# Fitting a minibinder to a strand edge and its neighboring helices

An exposed β-strand edge poses a particular chemical problem: its backbone amides and carbonyls need precisely placed partners if they are to give up water. On this site of 3-hydroxybutyryl-CoA dehydratase, the edge also carries arginines and lies beside helices with nonpolar side chains. The structures and effects described here come from structure prediction, with no binding measurements behind them.

Target sequence: MNAKLAFEDLKLEETREAVVVESLTRTQIVQYAAGSGDFNPIHHDETFATKAAGYPSVFAHGMLTMGLTGRLLTDWLGDGVLRSFGVRFVRQVWPGDSLKATGRVTRLEPGAGEGLVEIELVTSNQKGEPVVTGSATAVLPRRG

Starting minibinder, 93 residues: GRRIVRATFKRRPPGSDDPDDIEELVIVFPIEAPAAPIPFAEGGRRIALEMYRALAGGDEEAFEALLANPAAADGWLIVEVRVRDRADDEDDN

Here is the predicted structure of the unmutated complex.
């Protein structure tokens, strides 16, 4: 566990945001496909995605966008502190999209030595439309 | 192994024109927490493999066919993922 802050450093309704990708490229999507081994052709085969599946183009894996959303949390709270992380994928993410992730502290529960934090998450595209929604919980050390 | 993954996929069944005719697949499986953080691509790979196992229904030849040709996934799209530490001696979603 490598927390970047103590439980007391957060307050209810505090927010954090970050641009997690600017102008997502088809190459980045292909890189994720290769790294993950998820080669569903809707993510890399333009003819399949448009002609067979009926989408306007290839698009990002949901799990790629969850990973980008998770970068907000690790950059903010640190590594190894997450207890839960859940998302819904509510809109496709297309090549050319830019994504901004926002987290909001919705719950703080002090404990002995550690405190539990709940974060509400939204990642939105360049039009302000949500593409990922969700929440996470983390455990942070308390100041002695 | 201290984490539980739950992933939900949805599709319109092959041959259906009805936009309200939505089929759901839910997979739940444990994943071992490594000494270092798992790259998110590895989590994505594991979810894809577990989906193919569920679609194959225990038939190893069908599973290998899905690995070789993922287009046979028949319109399934991931709609939700939840990952949590196994807090107590529990094994639900």
């Amino acid at each position: 566990m490598n927390a970047k802050l103590a439980f007391e450093d957060l307050k209810l309704e505090e927010t954090r945001e970050a641009v997690v990708v600017e102008s997502l490229t088809r190459t980045q999507i292909v890189q994720y496909a290769a790294g993950s081994g998820d080669f569903n052709p809707i993510h890399h085969d333009e003819t399949f995605a448009t002609k067979a599946a009926g989408y306007p183009s290839v698009f990002a894996h949901g799990m790629l966008t969850m990973g980008l959303t998770g970068r907000l949390l690790t950059d903010w709270l640190g590594d190894g502190v997450l207890r839960s992380f859940g998302v819904r994928f509510v809109r496709q993410v297309w090549p050319g999209d830019s994504l901004k992730a926002t987290g909001r502290v919705t719950r703080l529960e002090p404990g002995a030595g550690e405190g539990l934090v709940e974060i509400e998450l939204v990642t939105s595209n360049q039009k302000g439309e949500p593409v990922v929604t969700g929440s996470a919980t983390a455990v942070l050390p308390r100041r002695g | 192994g201290r984490r539980i993954v739950r992933a939900t996929f949805k599709r319109r069944p092959p041959g259906s024109d009805d936009p309200d005719d939505i089929e759901e697949l839910v997979i739940v499986f444990p994943i071992e927490a490594p000494a270092a953080p798992i790259p998110f691509a590895e989590g994505g790979r594991r979810i894809a493999l577990e989906m193919y196992r569920a679609l194959a229904g225990g038939d190893e030849e069908a599973f290998e066919a899905l690995l070789a040709n993922p287009a046979a996934a028949d319109g399934w799209l991931i709609v939700e993922v939840r990952v949590r530490d196994r807090a107590d001696d529990e094994d639900d979603n």

At the start, the binder's third strand pairs with target Arg83, Phe85, Val87 and Phe89. Its first helix rests against target Gly35, Ser36, Met63 and Met66, and a loop reaches target Phe39, Pro41 and Phe48. Each step makes its swaps on the best design so far.

## The first helix and the paired strand

The first step is F40H/I47M/D85L: no predicted change in binding. Binder Phe40 lies against target Met63, Met66, Gly67 and Phe85, whereas histidine only grazes target Tyr32. Binder Met47 still meets target Met63, and Leu85 keeps the backbone hydrogen bond to target Arg83 without the salt bridge. Neither the phenyl ring nor that charge pair appears essential. The starting design stays.

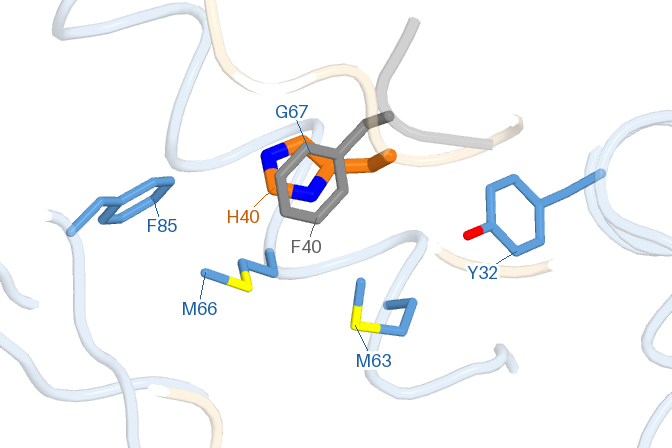
F40H, with the old side chain gray, the new one orange, and target Tyr32, Met63, Met66, Gly67 and Phe85 blue. Dashes in these pictures mark polar contacts in a single prediction; a bond that most other predictions lack is treated as absent in the text.

Under F40I/A71I/R82P, predicted affinity falls steeply. The variant cannot be placed reliably, so there are no new contacts to read. Binder Arg82 had rested on target Gly86, between two hydrogen-bonded strand positions. Proline restricts the backbone and lacks an amide hydrogen, which makes it my first suspect, though the other swaps may contribute.

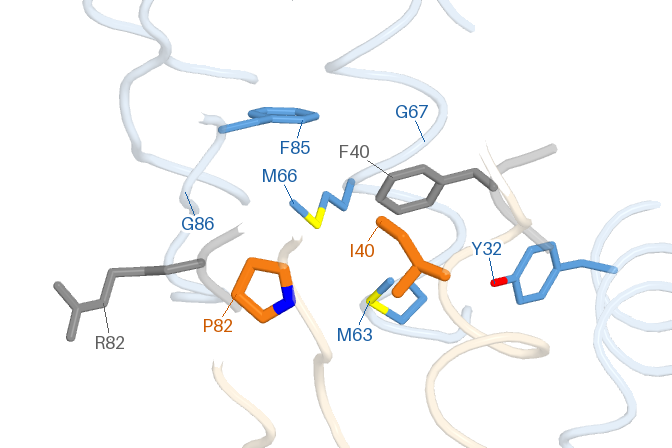
F40I and R82P laid onto the earlier pose, near target Met63, Phe85 and Gly86.

If P70R/V79D goes ahead, the best design so far is expected to be matched. Binder position 70 loses its contact with target Phe39, while Asp79 keeps the backbone bond to target Phe89 and adds a salt bridge to target Arg88. Loss and gain may cancel, or both may be small. Neither swap is kept.

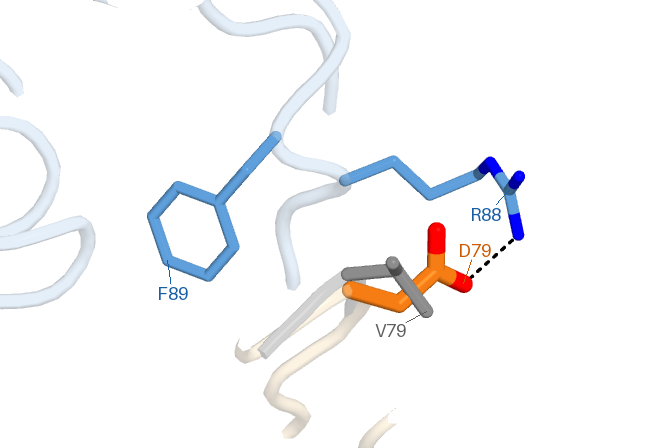
V79D beside target Arg88 and Phe89.

Next comes F40M/V83A: a far worse binder in the prediction, with no dependable pose. The swaps replace the ring of binder Phe40 and shorten Val83, whose backbone bonds to target Phe85. Alanine could make that bond but favors strands less than valine does, so the pairing may suffer. The two effects cannot be separated.

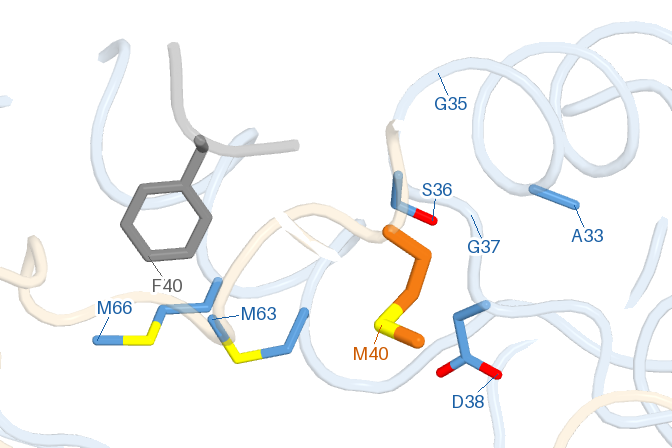
F40M laid onto the earlier pose, near target Ser36, Met63 and Met66.

Under F40I alone, computed affinity holds level, and the starting design remains. Binder Ile40 keeps target Met63 and Gly67, and trades Met66 and Phe85 for packing and a backbone hydrogen bond with target Tyr32. This tolerance points to A71I, R82P or the combination as the trouble in the second step.

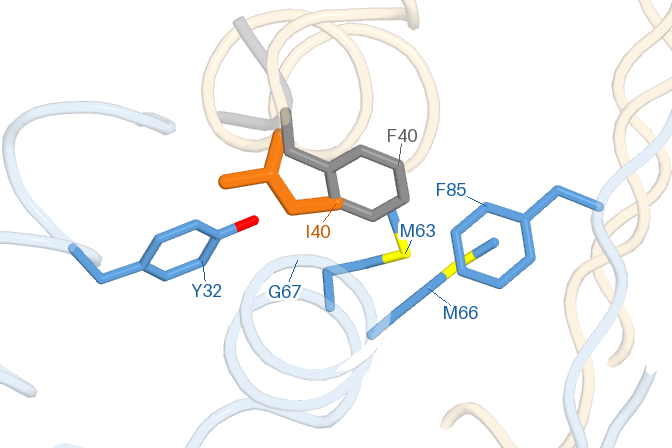
F40I among target Tyr32, Met63, Met66, Gly67 and Phe85.

## The loop before the third strand

With D74W in place, the best design so far is predicted to be outperformed. Binder Asp74 had no steady partner. Tryptophan settles against target Ile42, Phe48 and Ala53 and gains a backbone hydrogen bond to target Asn40, although binder Ala41 loses its packing on target Ser36. A broad ring probably covers this nonpolar patch as a small carboxylate cannot. Trp74 is carried forward.

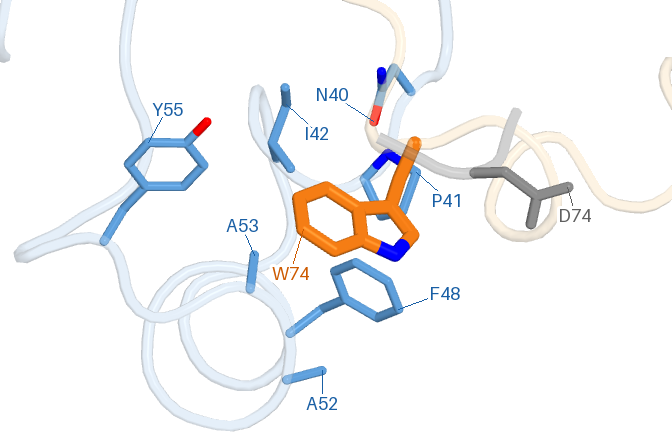
D74W, with the old binder laid onto the new pose, near target Asn40, Ile42, Phe48 and Ala53.

## The helix face and adjoining strand

F40I/G44M/E80Y follows: much weaker predicted binding, and no trustworthy placement. Binder Gly44 sits just within reach of target Tyr32, Ser36 and Met63, where methionine may not fit. Tyrosine also removes the charge that pairs binder Glu80 with target Arg88. Since F40I was tolerated alone, those two swaps are the likelier causes.

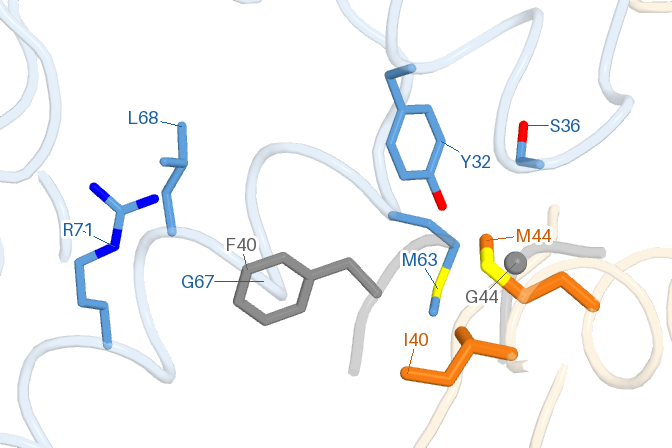
F40I and G44M laid onto the earlier pose, near target Tyr32, Ser36, Met63 and Gly67.

Under A71I/V79Y/E80W, modelled affinity drops sharply and the pose is again uncertain. Binder Ala71 had nestled against target Pro41 and Phe48, while Val79 and Glu80 engaged target Phe89 and Arg88, respectively. Added bulk or the lost acid could be responsible. A71I and an aromatic at binder position 80 have each now accompanied two large losses, but never alone.

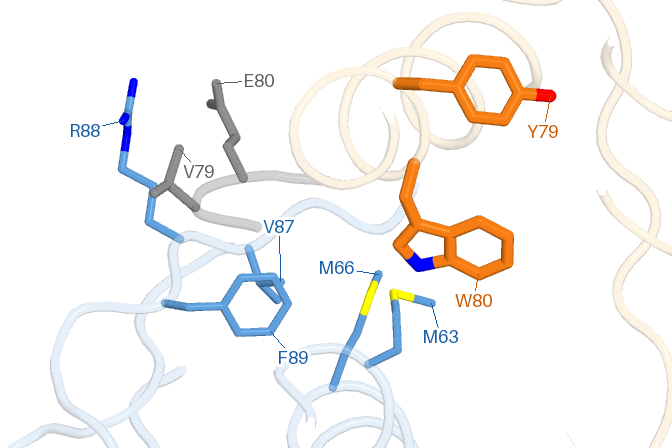
E80W and V79Y laid onto the earlier pose, beside target Val87, Arg88 and Phe89.

If F40A/A41G/Y52L is made, the variant is expected to equal the best design so far, which stays. Binder Phe40, now touching target Gly67 and backbone-bonded to Tyr32, gives way to an alanine that simply leans on that tyrosine. Binder position 41 remains marginal and 52 has no lasting contact, so there seems little to lose.

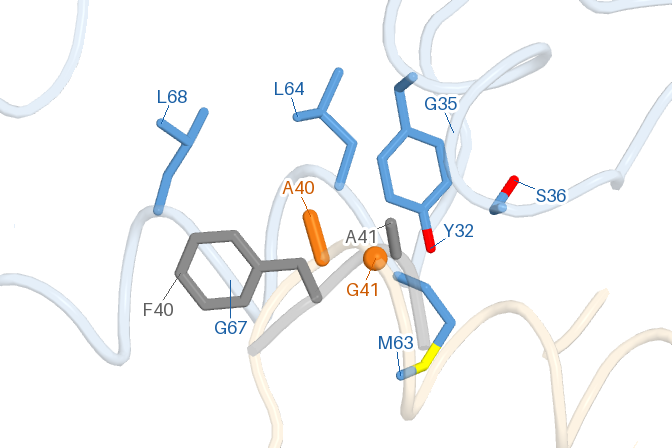
F40A and A41G near target Tyr32, Gly35, Ser36 and Gly67.

Then A36L/G43L/A48R: a better predicted binder. Binder Leu36 reaches target Leu82 and Arg83, where alanine had no steady contact. Leu43 packs against target Met63, which glycine only brushed, and Arg48 adds a salt bridge to the existing contact with target Asp38. Longer nonpolar side chains and a complementary charge are all plausible contributors, though none is isolated. All three are carried forward.

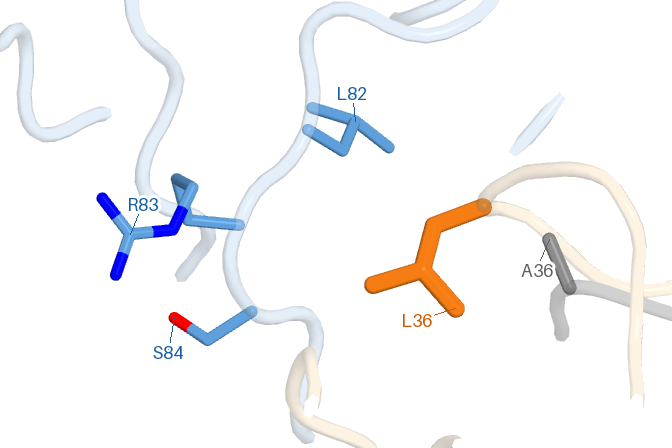
A36L beside target Leu82, Arg83 and Ser84.

## Side chains along the strand and its flanks

Under V79I, expected affinity does not move, and valine stays. Both residues make the same backbone hydrogen bond to target Phe89, and both are β-branched and suit a strand. Binder Lys10 no longer sits close to the like charge of target Arg88, without evident benefit.

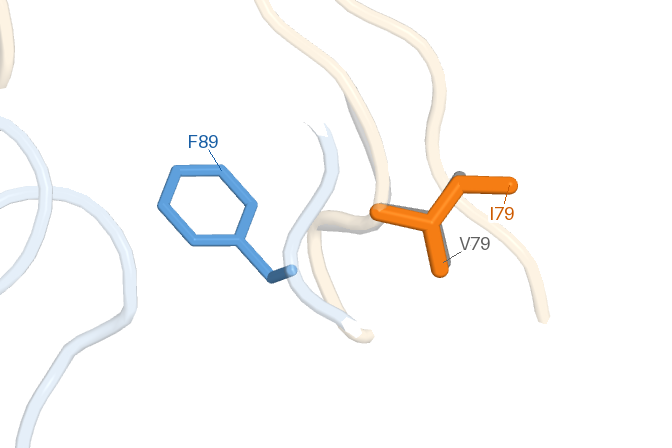
V79I beside target Phe89.

With R84H, the variant is predicted to tie with the best design so far, so arginine remains. Either side chain lies against target Ser84, suggesting that this contact needs neither the length of arginine nor its full charge.

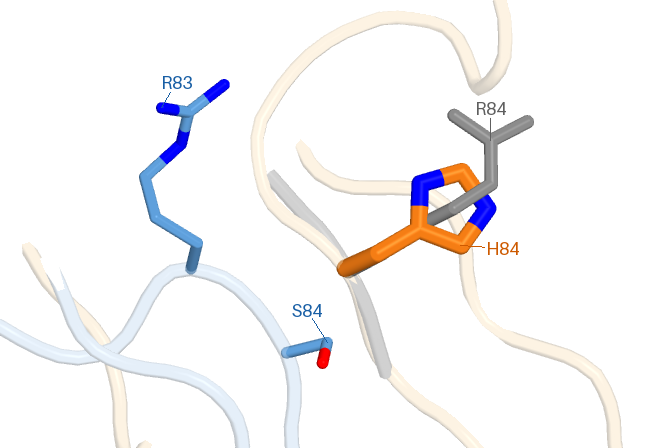
R84H near target Arg83 and Ser84.

L36W/W74H/L77I: computed binding is about the same, and the swaps are set aside. Binder Trp36 extends the leucine's footprint to target Gly80, Ser84 and Phe85, with hydrogen bonds to the backbones of target Gly80 and Leu82. The smaller His74 keeps target Asn40, Phe48 and Ala53 but loses Ile42, while binder position 77 stays peripheral. A gain in one loop may offset a loss in the other.

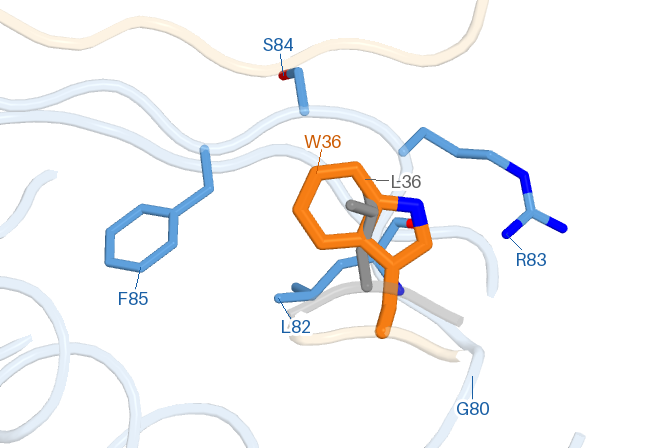
L36W alongside target Gly80 and Leu82 through Phe85.

Under L77Y/E80D, modelled affinity stays put, and neither swap is adopted. Binder Tyr77 gives up the leucine's glancing contacts with target Ile42, Tyr55 and Gln92. Binder Asp80 preserves both the packing and the salt bridge with target Arg88, so the shorter acid apparently serves.

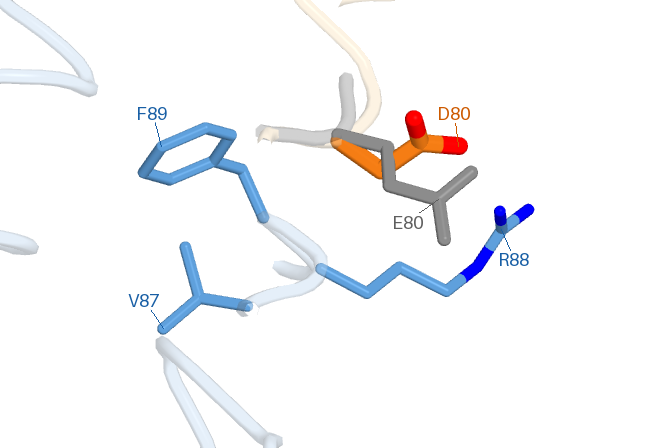
E80D beside target Val87, Arg88 and Phe89.

If A41M/R84K goes ahead, the prediction is another match, leaving the best design so far unchanged. Binder Met41 retains target Gly35 and exchanges Ser36 for Tyr32, while Lys84 meets target Ser84 as arginine did. The packing seems to be redistributed without much gain.

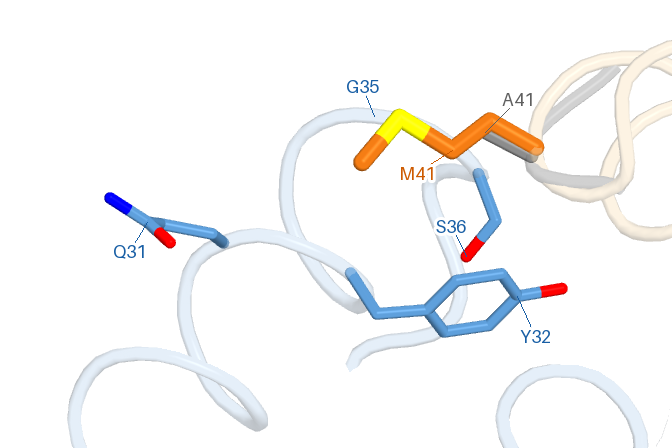
A41M near target Gln31, Tyr32, Gly35 and Ser36.

L36H/I78V: no appreciable change in predicted binding. Binder His36 leaves target Leu82 and Arg83 and only skims Gly80. Binder Val78 keeps target Phe89 but loses Met63, and binder Pro37 shifts from target Thr74 to Asp79. The contacts do not explain why the thinner packing costs nothing, but Leu36 looks dispensable. The swaps are not retained.

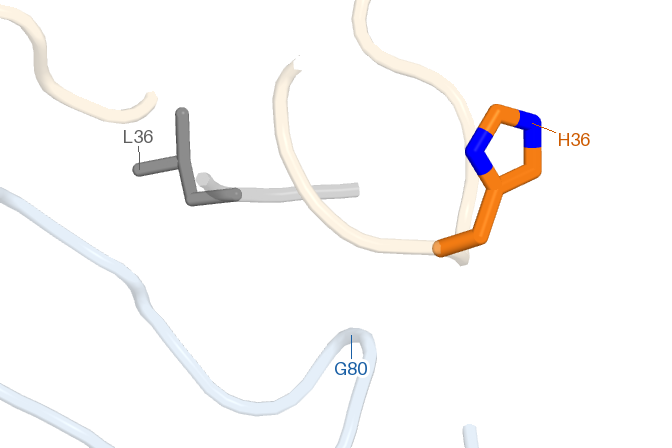
L36H near target Gly80, with the old binder laid onto the new pose.

## The helix, the strand's end and the periphery

Under F40A/R86A, predicted affinity rises, and both swaps are carried forward. Binder Ala40 keeps the backbone hydrogen bond to target Tyr32 while shedding the ring's contacts with target Met63, Met66, Gly67 and Phe85. Binder position 86 has no stable contact before or after, so the contacts offer no direct explanation. Perhaps the helix seats more easily now that it carries Leu43, or losing a positive charge helps near an arginine-bearing edge. F40A was part of a neutral step earlier and cannot take sole credit.

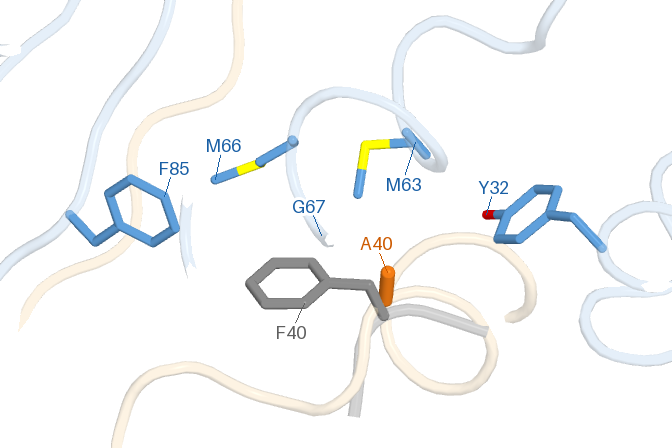
F40A among target Tyr32, Met63, Met66, Gly67 and Phe85.

With D85Y, the best design so far is expected to be equalled, and aspartate stays. Binder Tyr85 loses the salt bridge to target Arg83 but keeps the packing and backbone hydrogen bond. As with leucine in the first step, the charge here appears optional.

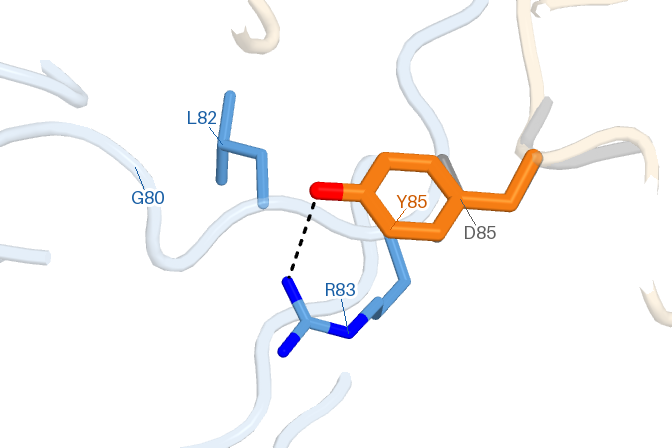
D85Y near target Gly80, Leu82 and Arg83.

K10R/I22V/A87E: essentially unchanged computed binding, and nothing is kept. None of these binder positions holds a steady contact with the target in either version, which is the likely reason.

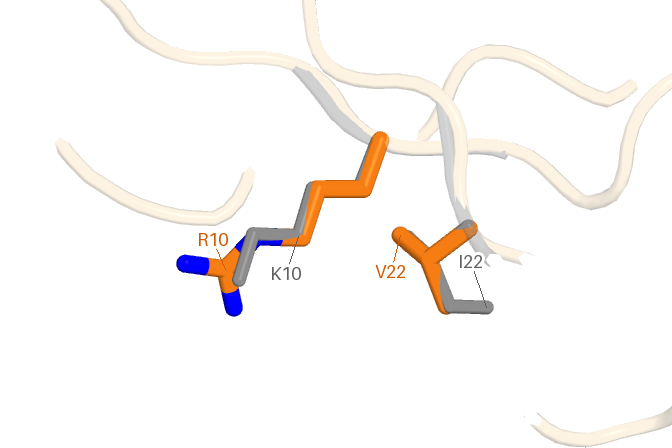
K10R and I22V, with no target residue close enough to draw.

## What this target wants from a binder

The overall best design carries A36L/F40A/G43L/A48R/D74W/R86A and is predicted to bind far better than the start, in a confidently modelled pose.

Final sequence: GRRIVRATFKRRPPGSDDPDDIEELVIVFPIEAPALPIPAAELGRRIRLEMYRALAGGDEEAFEALLANPAAAWGWLIVEVRVRDAADDEDDN

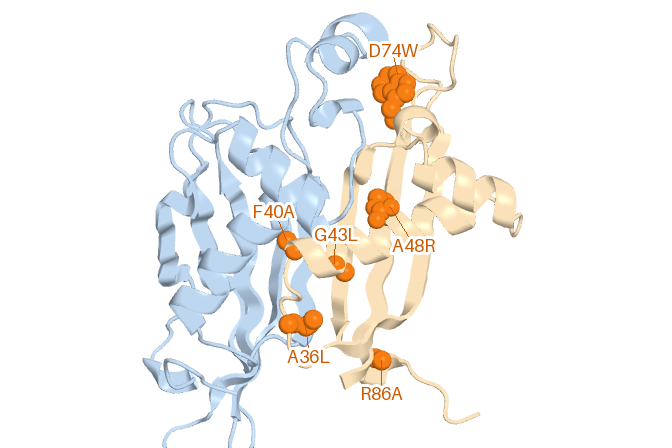
The whole final complex, with the target pale blue, the binder pale orange and side chains that differ from the start as orange spheres.

The predictions favor an intact strand, with binder Val79, Val81, Val83 and Asp85 pairing by backbone with target Phe89, Val87, Phe85 and Arg83. Side chains at binder 79, 84 and 85 can vary, while an acid of either length at 80 suits target Arg88.

Beside the strand, they favor aliphatic residues around target Met63, supplied by binder Leu43, Ile47, Ile78 and Val81. An aromatic at binder 74, against target Ile42, Phe48 and Ala53, has the clearest support, since tryptophan gives the only gain traced to a single swap. Binder Arg48 complements target Asp38, although the final model shows packing there and a hydrogen bond to the backbone of target Gly37 in place of the salt bridge. Alanine suffices at binder 40, and position 36 is permissive.

The predictions argue against proline at binder 82, extra bulk at 44 or 71, aromatics at 79 and 80, and F40M together with V83A. Each of these warnings comes from combined swaps, so the individual culprits remain uncertain.